Student: This site on thioredoxin poses a mixed chemical problem: an exposed tryptophan and other nonpolar groups lie beside acidic side chains and scattered lysines. How can an antibody Fv cover the greasy parts while satisfying the charges?

The target sequence is: MPKFLKNKDEFDTALSDAKAAKKWVVIDFTASWCGPCKMIAPKFEEMEKQFTNVAFYKIDVDDNDEVAEAQGISAMPTFKFFYDGVEEKSKTMKGANEAKLRSTLEEISK

The starting Fv is: VH: QVQLQQSGAELVRPGASVTLSCKASGYNSTNLAIHWVKQTPVHGLEWIGTIDPALGEAAYNQKFKGKAILTAGKSSSTAYMELRSLTSEDSAVYYCTGRGFNEDYWGQGTLVTVSA VL: DVVMTQTPLSLPVSLGDQASISCRSSQSLLNDNGNQLLHWYLQKPGQSPNLLIYKASNLYSGVPDRFSGSGSGTDFTLKISRVEAEDLGVYFCSQDKYLPFTFGGGTKLEIK

Structure prediction before any mutation:
Amino acid sequence: MPKFLKNKDEFDTALSDAKAAKKWVVIDFTASWCGPCKMIAPKFEEMEKQFTNVAFYKIDVDDNDEVAEAQGISAMPTFKFFYDGVEEKSKTMKGANEAKLRSTLEEISK
Amino acid sequence: QVQLQQSGAELVRPGASVTLSCKASGYNSTNLAIHWVKQTPVHGLEWIGTIDPALGEAAYNQKFKGKAILTAGKSSSTAYMELRSLTSEDSAVYYCTGRGFNEDYWGQGTLVTVSA
Amino acid sequence: DVVMTQTPLSLPVSLGDQASISCRSSQSLLNDNGNQLLHWYLQKPGQSPNLLIYKASNLYSGVPDRFSGSGSGTDFTLKISRVEAEDLGVYFCSQDKYLPFTFGGGTKLEIK
Repeated sequence: MPKFLKNKDEFDTALSDAKAAKKWVVIDFTASWCGPCKMIAPKFEEMEKQFTNVAFYKIDVDDNDEVAEAQGISAMPTFKFFYDGVEEKSKTMKGANEAKLRSTLEEISK
Repeated sequence: QVQLQQSGAELVRPGASVTLSCKASGYNSTNLAIHWVKQTPVHGLEWIGTIDPALGEAAYNQKFKGKAILTAGKSSSTAYMELRSLTSEDSAVYYCTGRGFNEDYWGQGTLVTVSA
Repeated sequence: DVVMTQTPLSLPVSLGDQASISCRSSQSLLNDNGNQLLHWYLQKPGQSPNLLIYKASNLYSGVPDRFSGSGSGTDFTLKISRVEAEDLGVYFCSQDKYLPFTFGGGTKLEIK
């Protein structure tokens, strides 16, 4: 099950750990009040089990508002991708499109 | 600082459709997810669905799928709900509410009366 | 659907009394983030609902501290330490852990 990053320190640590392990990171920016987020959440959990070479995390935009604001989150869900501690902005996905999310994960897993 | 202004009361015939509007104004009003909630004396408060106005993406309570259609205006902070094939069971007060980033706002409600 | 059961349905009080309202959910509202996804609203006569307490125990901005929330899992309580006239109305609990989002049936706080 993807871990919630509760604050900036946990966010920074997650990126640093993945960088050391040479792994991609995908972060689901979500909220409990977000209907589409609820719809895709089980699929995100399934994908974590399938794409074991990618580190999966979640951020609740209300609980970790410092990181959500710094990351410019304005729509939910938003999926952001990081490699080597750096955001890959071309892979950012907004909305609950399972097929597109899975395609991006397949791409980075090769 | 956000205000949600809903459209006025509707008196409609069975079988017709009606579209209700919810206009968000104020600072960061476009960052809110807009929910629609039905209130009747018999069933209390029932969540109809949610729309993200930035993405136009909606999620529905299965009970209202096919009854309600949620949309958003792209150039304005207005969300819409169409209620189709109206019956007396659709007579209710309908609220829009805005949730986002530690904020919670409610519109004033729109009374819909379905009468033969 | 998660059923939210409120008790009592009606709660007559005198001003200055303590009031206590219960909400029980048919499933645990504890999420993986450690939050209790249970919220309390007040609908005053002639008004729309207003949020009082979010995530079981957190006061929403501008809500007086005579309101408090507690509970976990399936059992939740809203308390008012000293009821004032402005507190009269119908109280609803709600959950946003599971789709569809659901509300309790309401508790009417009224003067006896």

Tutor: We can follow it by substitution, comparing each round with the reference, the best design so far. All structures and effects here are computed predictions, judged at the interface rather than measured. HC and LC mark the binder's heavy and light chains, numbered sequentially rather than by an antibody scheme; residues without either label belong to the target.

Student: What does LC Leu37→Phe do in CDR-L1?

Tutor: Predicted binding is weaker. Both side chains rest against target Ser32, so the ring finds no new partner, while HC Glu57 loses contact with Pro36. A small polar serine probably offers little to a larger hydrophobic group. Leucine stays.

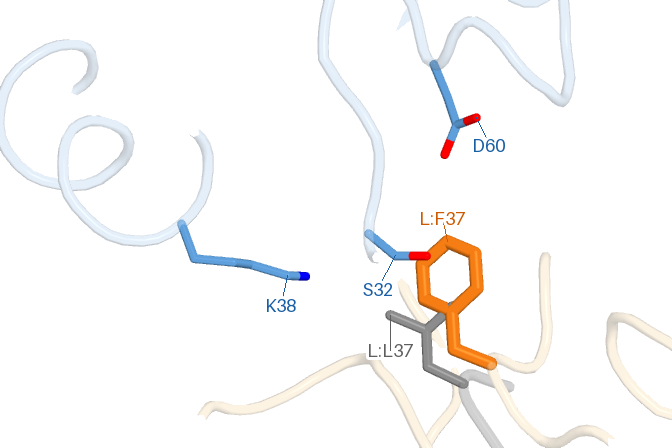
LC Leu37→Phe near target Ser32, Lys38 and Asp60, with the old side chain gray, the new one orange and target residues blue. In every panel, a dashed line is a polar contact in that particular model; only those that persist from model to model count as bonds in the text.

Student: And HC Gly100→Trp, in CDR-H3?

Tutor: That is predicted to stabilize the complex, and it becomes the reference. Glycine only grazes target Trp33 and Asp62, whereas the indole lies against Trp33, Ile73, Ser74, Ala75 and Met76. Covering this largely nonpolar patch seems to outweigh losses elsewhere, including the hydrogen bond from HC Asp52 to the Met76 backbone.

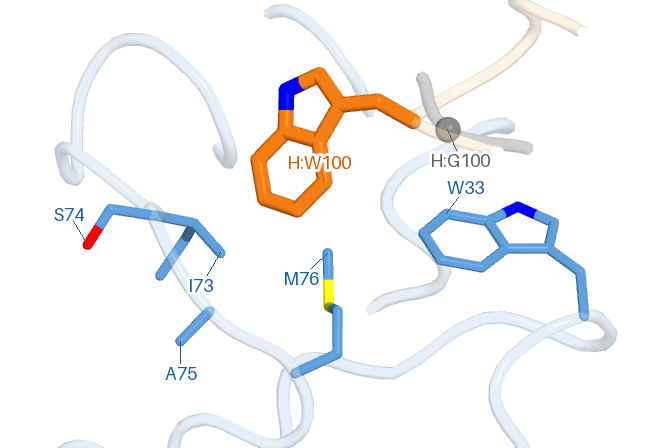
HC Gly100→Trp with target Trp33, Ile73, Ser74, Ala75 and Met76.

Student: How does HC Leu55→Tyr fare in CDR-H2?

Tutor: It gives a poorer predicted binder. Tyrosine meets the same target residues as leucine, Ala75 and Lys94. The contacts do not explain the loss, though a compact aliphatic group may fit here better than a rigid ring.

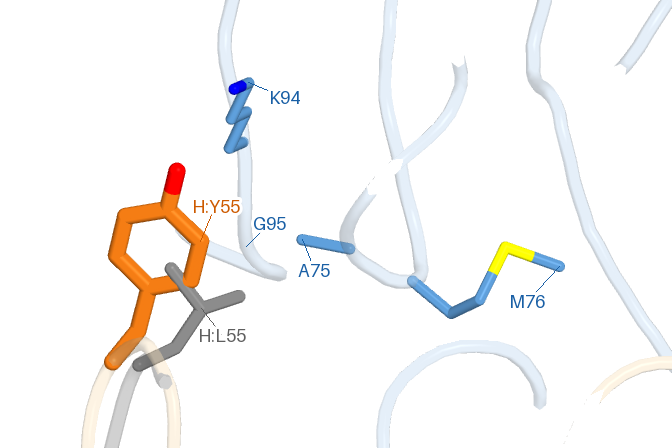
HC Leu55→Tyr with target Ala75, Met76, Lys94 and Gly95.

Student: What about a charge there, HC Leu55→Glu?

Tutor: Predicted binding is greatly reduced. Glutamate forms a salt bridge with target Lys100 and touches Lys94 and Gly95, but leaves Ala75. Elsewhere, LC Asp32 loses a salt bridge that it makes with Lys58 in the reference. An exposed ion pair probably cannot repay the lost nonpolar fit, so leucine remains.

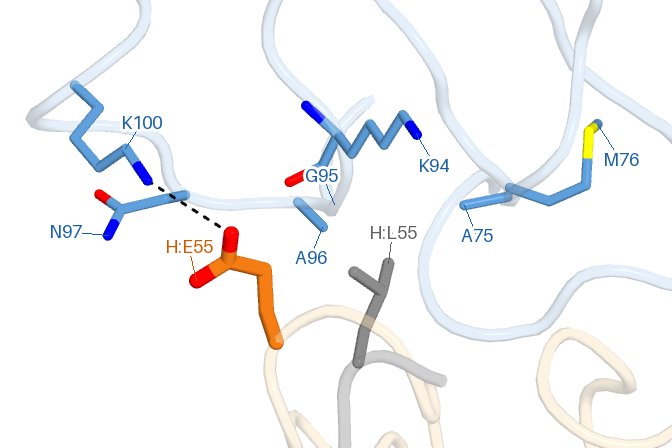
HC Leu55→Glu with target Ala75, Lys94, Gly95, Lys100 and their neighbors.

Student: Does HC Arg99→Lys matter, given that it keeps the charge in CDR-H3?

Tutor: Yes, predicted binding is improved, and this is the new reference. Either residue leans on target Trp33. With lysine, HC Asp52 regains its hydrogen bond to the Met76 backbone, while the HC Phe101 backbone gives one up to Trp33. Perhaps the slimmer cation sits more easily beside HC Trp100.

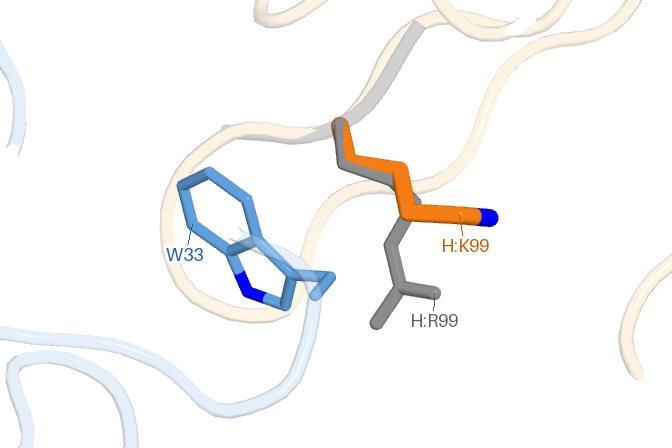
HC Arg99→Lys with target Trp33.

Student: What happens with LC Asn33→Tyr, in CDR-L1?

Tutor: It is predicted to destabilize the complex. Asparagine touches target Phe4 and hydrogen-bonds to Asp63. Tyrosine lies against Phe4, Asp60 and Asp63 but lacks that bond, and neighboring LC Asp32 loses both Phe4 and its Lys58 salt bridge. This acidic area appears to prefer a small hydrogen-bond donor here, so asparagine is kept.

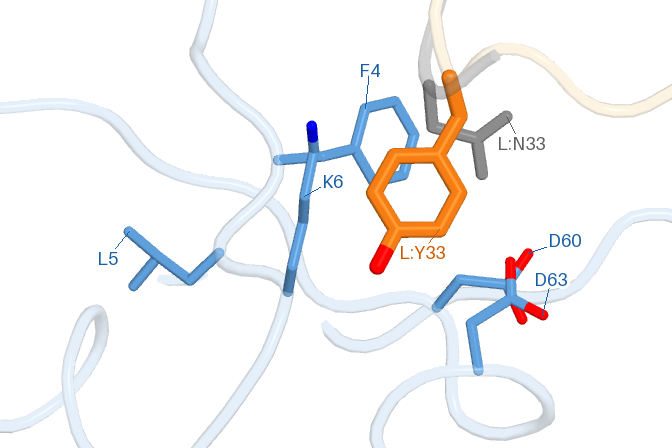
LC Asn33→Tyr with target Phe4, Leu5, Lys6, Asp60 and Asp63.

Student: Moving to CDR-L3, how does LC Lys97→Tyr compare?

Tutor: Predicted binding is reduced. Both residues hydrogen-bond to target Lys38 through their backbone, so the ring adds no contact of its own. The HC Phe101 backbone even regains its bond to Trp33, which leaves the decline without a clear structural cause.

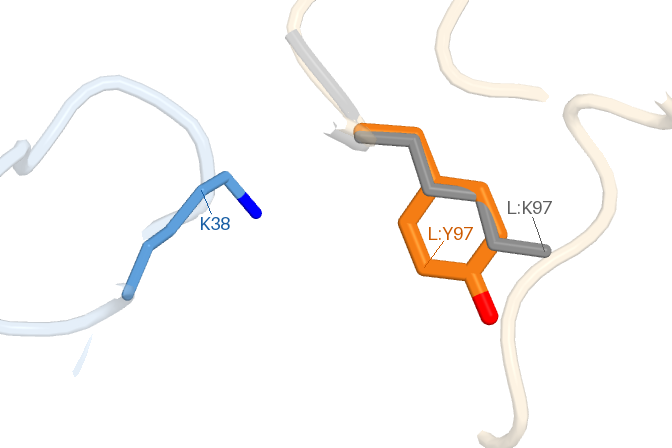
LC Lys97→Tyr with target Lys38.

Student: And LC Lys97→Trp?

Tutor: That makes a much poorer predicted binder. The backbone bond to target Lys38 survives, and heavy-chain contacts with Trp33 increase. However, HC Asn102 loses its bond to the Asp62 backbone, and LC Asp32 parts from Met1 and Lys58. Bulk here may disturb how the loops sit, or the missing positive charge may matter. Lysine stays.

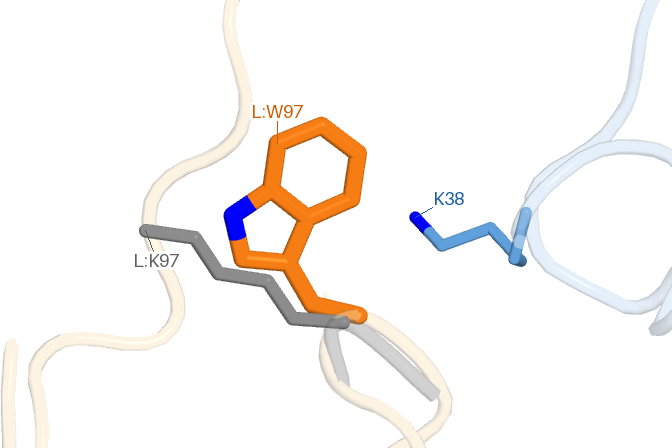
LC Lys97→Trp with target Lys38.

Student: What comes of HC Asn102→Lys in CDR-H3?

Tutor: Predicted binding is essentially unchanged. Lysine still lies against target Asp62 and bonds to it through its own backbone, but loses asparagine's hydrogen bond to the Asp62 backbone and forms no salt bridge. Small gains and losses elsewhere seem to cancel, and the reference keeps asparagine.

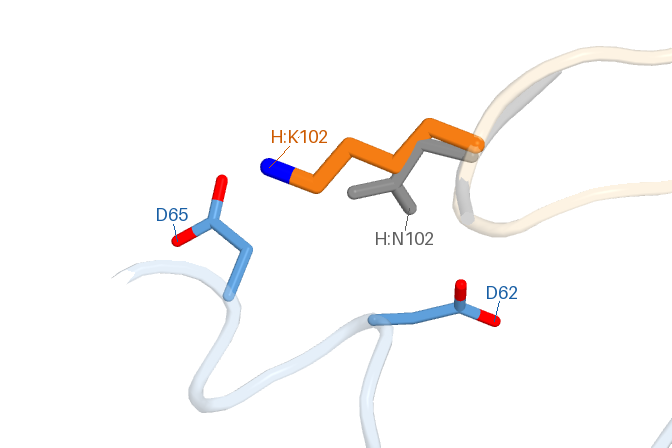
HC Asn102→Lys with target Asp62 and Asp65.

Student: Next door, what is the effect of HC Phe101→Tyr?

Tutor: The added hydroxyl weakens predicted binding. Both rings pack against target Val61, Asp65, Ala68 and Glu69, and the variant gains a backbone hydrogen bond to Trp33. The hydroxyl itself finds no partner, so the cost of shedding its water may explain the result. Phenylalanine is retained.

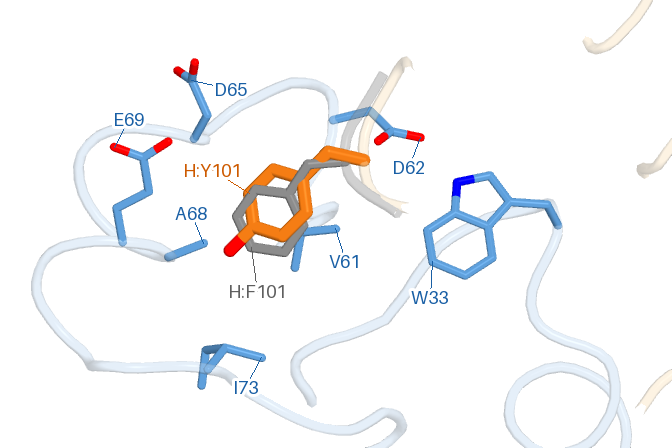
HC Phe101→Tyr with target Val61, Asp65, Ala68, Glu69 and surrounding residues.

Student: How about HC Ala33→Phe, in CDR-H1?

Tutor: Predicted binding is stronger, so the reference now carries it. Alanine touches only target Trp33, while phenylalanine also reaches Cys34 and Met76, probably filling spare room among aromatic and sulfur-containing side chains. Nearby packing grows too: HC His35 against Trp33, HC Asp52 against Ala75, and HC Glu57 against Pro36.

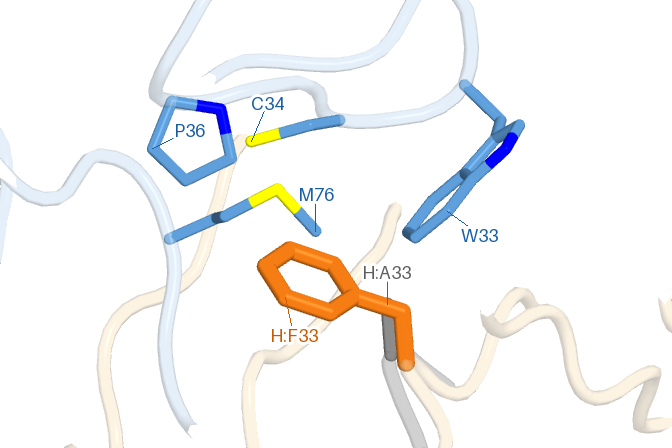
HC Ala33→Phe with target Trp33, Cys34, Pro36 and Met76.

Student: In the same loop, what does HC Asn31→Arg do?

Tutor: It leaves predicted binding about where it was. Asparagine merely brushes target Ser74, and arginine reaches Glu69 to form a salt bridge. At the rim, competition from water and the cost of ordering a long side chain may offset that attraction. It is not carried forward.

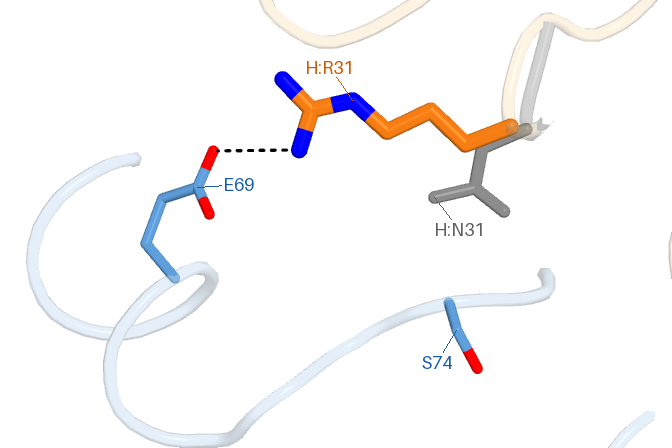
HC Asn31→Arg with target Glu69 and Ser74.

Student: And LC Asn35→Asp, back in CDR-L1?

Tutor: There is no appreciable change in predicted binding. The hydrogen bond to target Asp63 disappears, and the new carboxylate sits near the like charges of Asp60 and Asp63. That would ordinarily be unfavorable, and the contacts do not explain the tolerance. Asparagine remains.

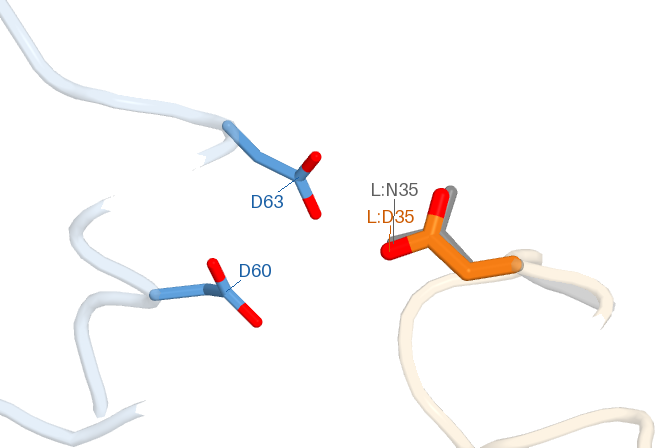
LC Asn35→Asp with target Asp60 and Asp63.

Student: What follows from HC Thr50→Ile in CDR-H2?

Tutor: It is predicted to destabilize the complex severely. Threonine lightly touches target Gly35 and Pro36. Isoleucine also skims Trp33 and Cys34 without packing firmly, and HC Asp52 loses contact with Ala75. These changes look modest for so large a drop; the position may need threonine's smaller size or its hydroxyl, and threonine is kept.

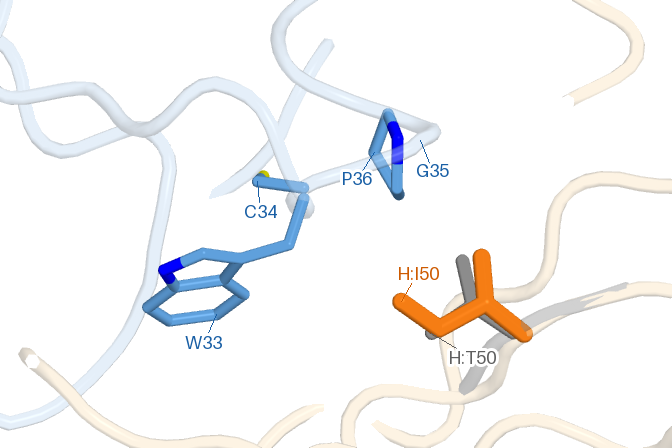
HC Thr50→Ile with target Trp33, Cys34, Gly35 and Pro36.

Student: How does LC Leu99→Met do in CDR-L3?

Tutor: It is an equally good predicted binder, or nearly so. Leucine rests on target Lys38, and methionine extends to Gly35 and Met39 as well. Its greater flexibility may cost what the wider contact gains, so the reference stands.

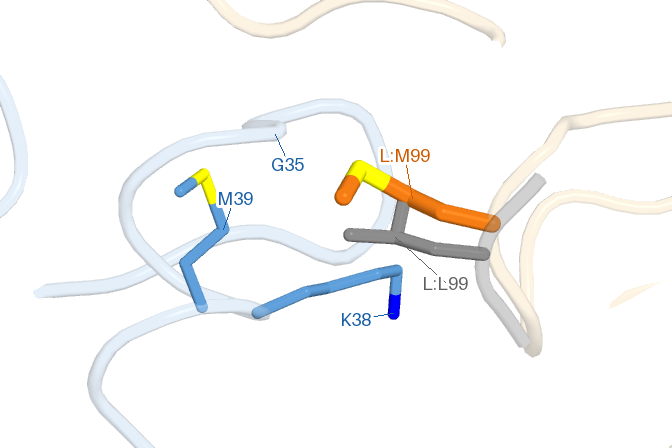
LC Leu99→Met with target Gly35, Lys38 and Met39.

Student: What about LC Asp32→Ser in CDR-L1?

Tutor: Predicted binding hardly moves. Aspartate packs against target Met1 and Phe4 and pairs with Lys58, whereas serine only grazes Met1 and Phe4. This suggests that the salt bridge is worth little, and that its loss in earlier rounds was not the main trouble. Aspartate stays.

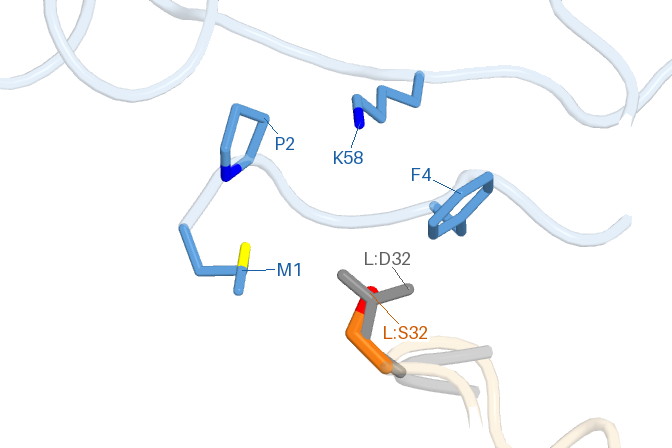
LC Asp32→Ser with target Met1, Pro2, Phe4 and Lys58.

Student: And HC Glu57→Trp, in CDR-H2?

Tutor: Predicted binding is far weaker. Glutamate lies along target Pro36, Gly95 and Ala96 and hydrogen-bonds to the Ala96 backbone. Tryptophan reaches Asn97 but loses Pro36 and that bond, while HC Asp52 loses its hold on Ala75 and the Met76 backbone. Exposed backbone likely needs an acceptor here, which indole cannot supply. Glutamate is retained.

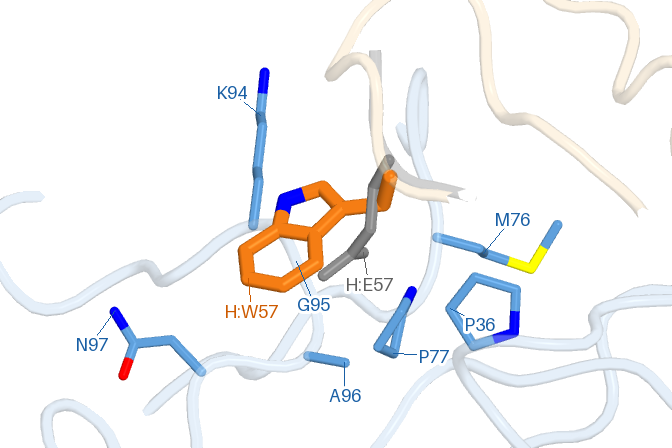
HC Glu57→Trp with target Pro36, Met76, Gly95, Ala96, Asn97 and nearby residues.

Student: What does LC Lys97→Arg do in CDR-L3?

Tutor: Predicted binding is effectively the same, and lysine stays. The backbone hydrogen bond to target Lys38 persists. Since arginine is tolerated while tyrosine and tryptophan are not, this position seems to prefer a flexible cation, although charge and shape cannot be separated here.

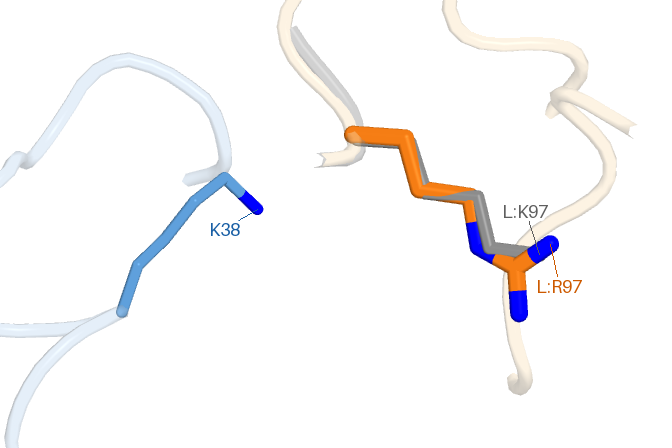
LC Lys97→Arg with target Lys38.

Student: Which design comes out best overall?

Tutor: The one combining HC Gly100→Trp, HC Arg99→Lys and HC Ala33→Phe. It is a far better predicted binder than the starting Fv, and its interface is modelled with confidence.

Its sequence is: VH: QVQLQQSGAELVRPGASVTLSCKASGYNSTNLFIHWVKQTPVHGLEWIGTIDPALGEAAYNQKFKGKAILTAGKSSSTAYMELRSLTSEDSAVYYCTGKWFNEDYWGQGTLVTVSA VL: DVVMTQTPLSLPVSLGDQASISCRSSQSLLNDNGNQLLHWYLQKPGQSPNLLIYKASNLYSGVPDRFSGSGSGTDFTLKISRVEAEDLGVYFCSQDKYLPFTFGGGTKLEIK

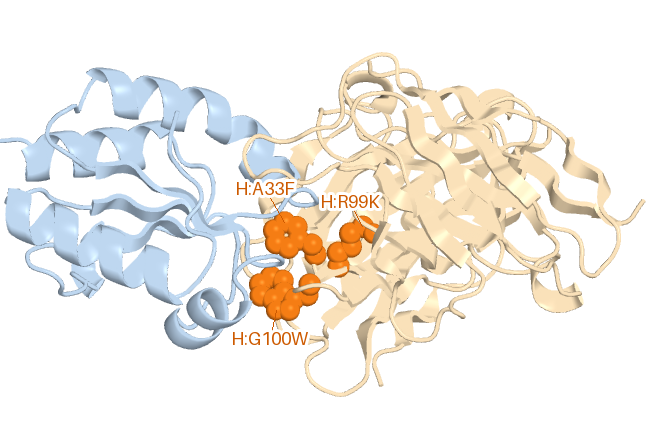
The whole final complex, with the target pale blue, the binder pale orange and side chains that differ from the start as orange spheres.

Student: So what does this target want from a binder?

Tutor: The predictions favor nonpolar cover around target Trp33 and Met76, supplied by phenylalanine at HC 33 and tryptophan at HC 100, with lysine rather than arginine at HC 99. They prefer phenylalanine without a hydroxyl at HC 101, leucine at HC 55 and LC 37, and the small threonine at HC 50.

Around that core, they favor well-placed polar groups: HC Glu57 and HC Asp52 bonding to the target backbone at Ala96 and Met76, HC His35 to that of Trp33, and LC Asn33 to Asp63. LC 97 does best with lysine or arginine, while HC 31, HC 102, LC 32, LC 35 and LC 99 tolerate the alternatives tried.

The predictions argue against aromatic rings that displace hydrogen bonds or find no new surface, and against trading nonpolar packing for charge. Salt bridges at the rim bring little predicted benefit; the clearest pattern of gain is filling the open nonpolar space beside target Trp33.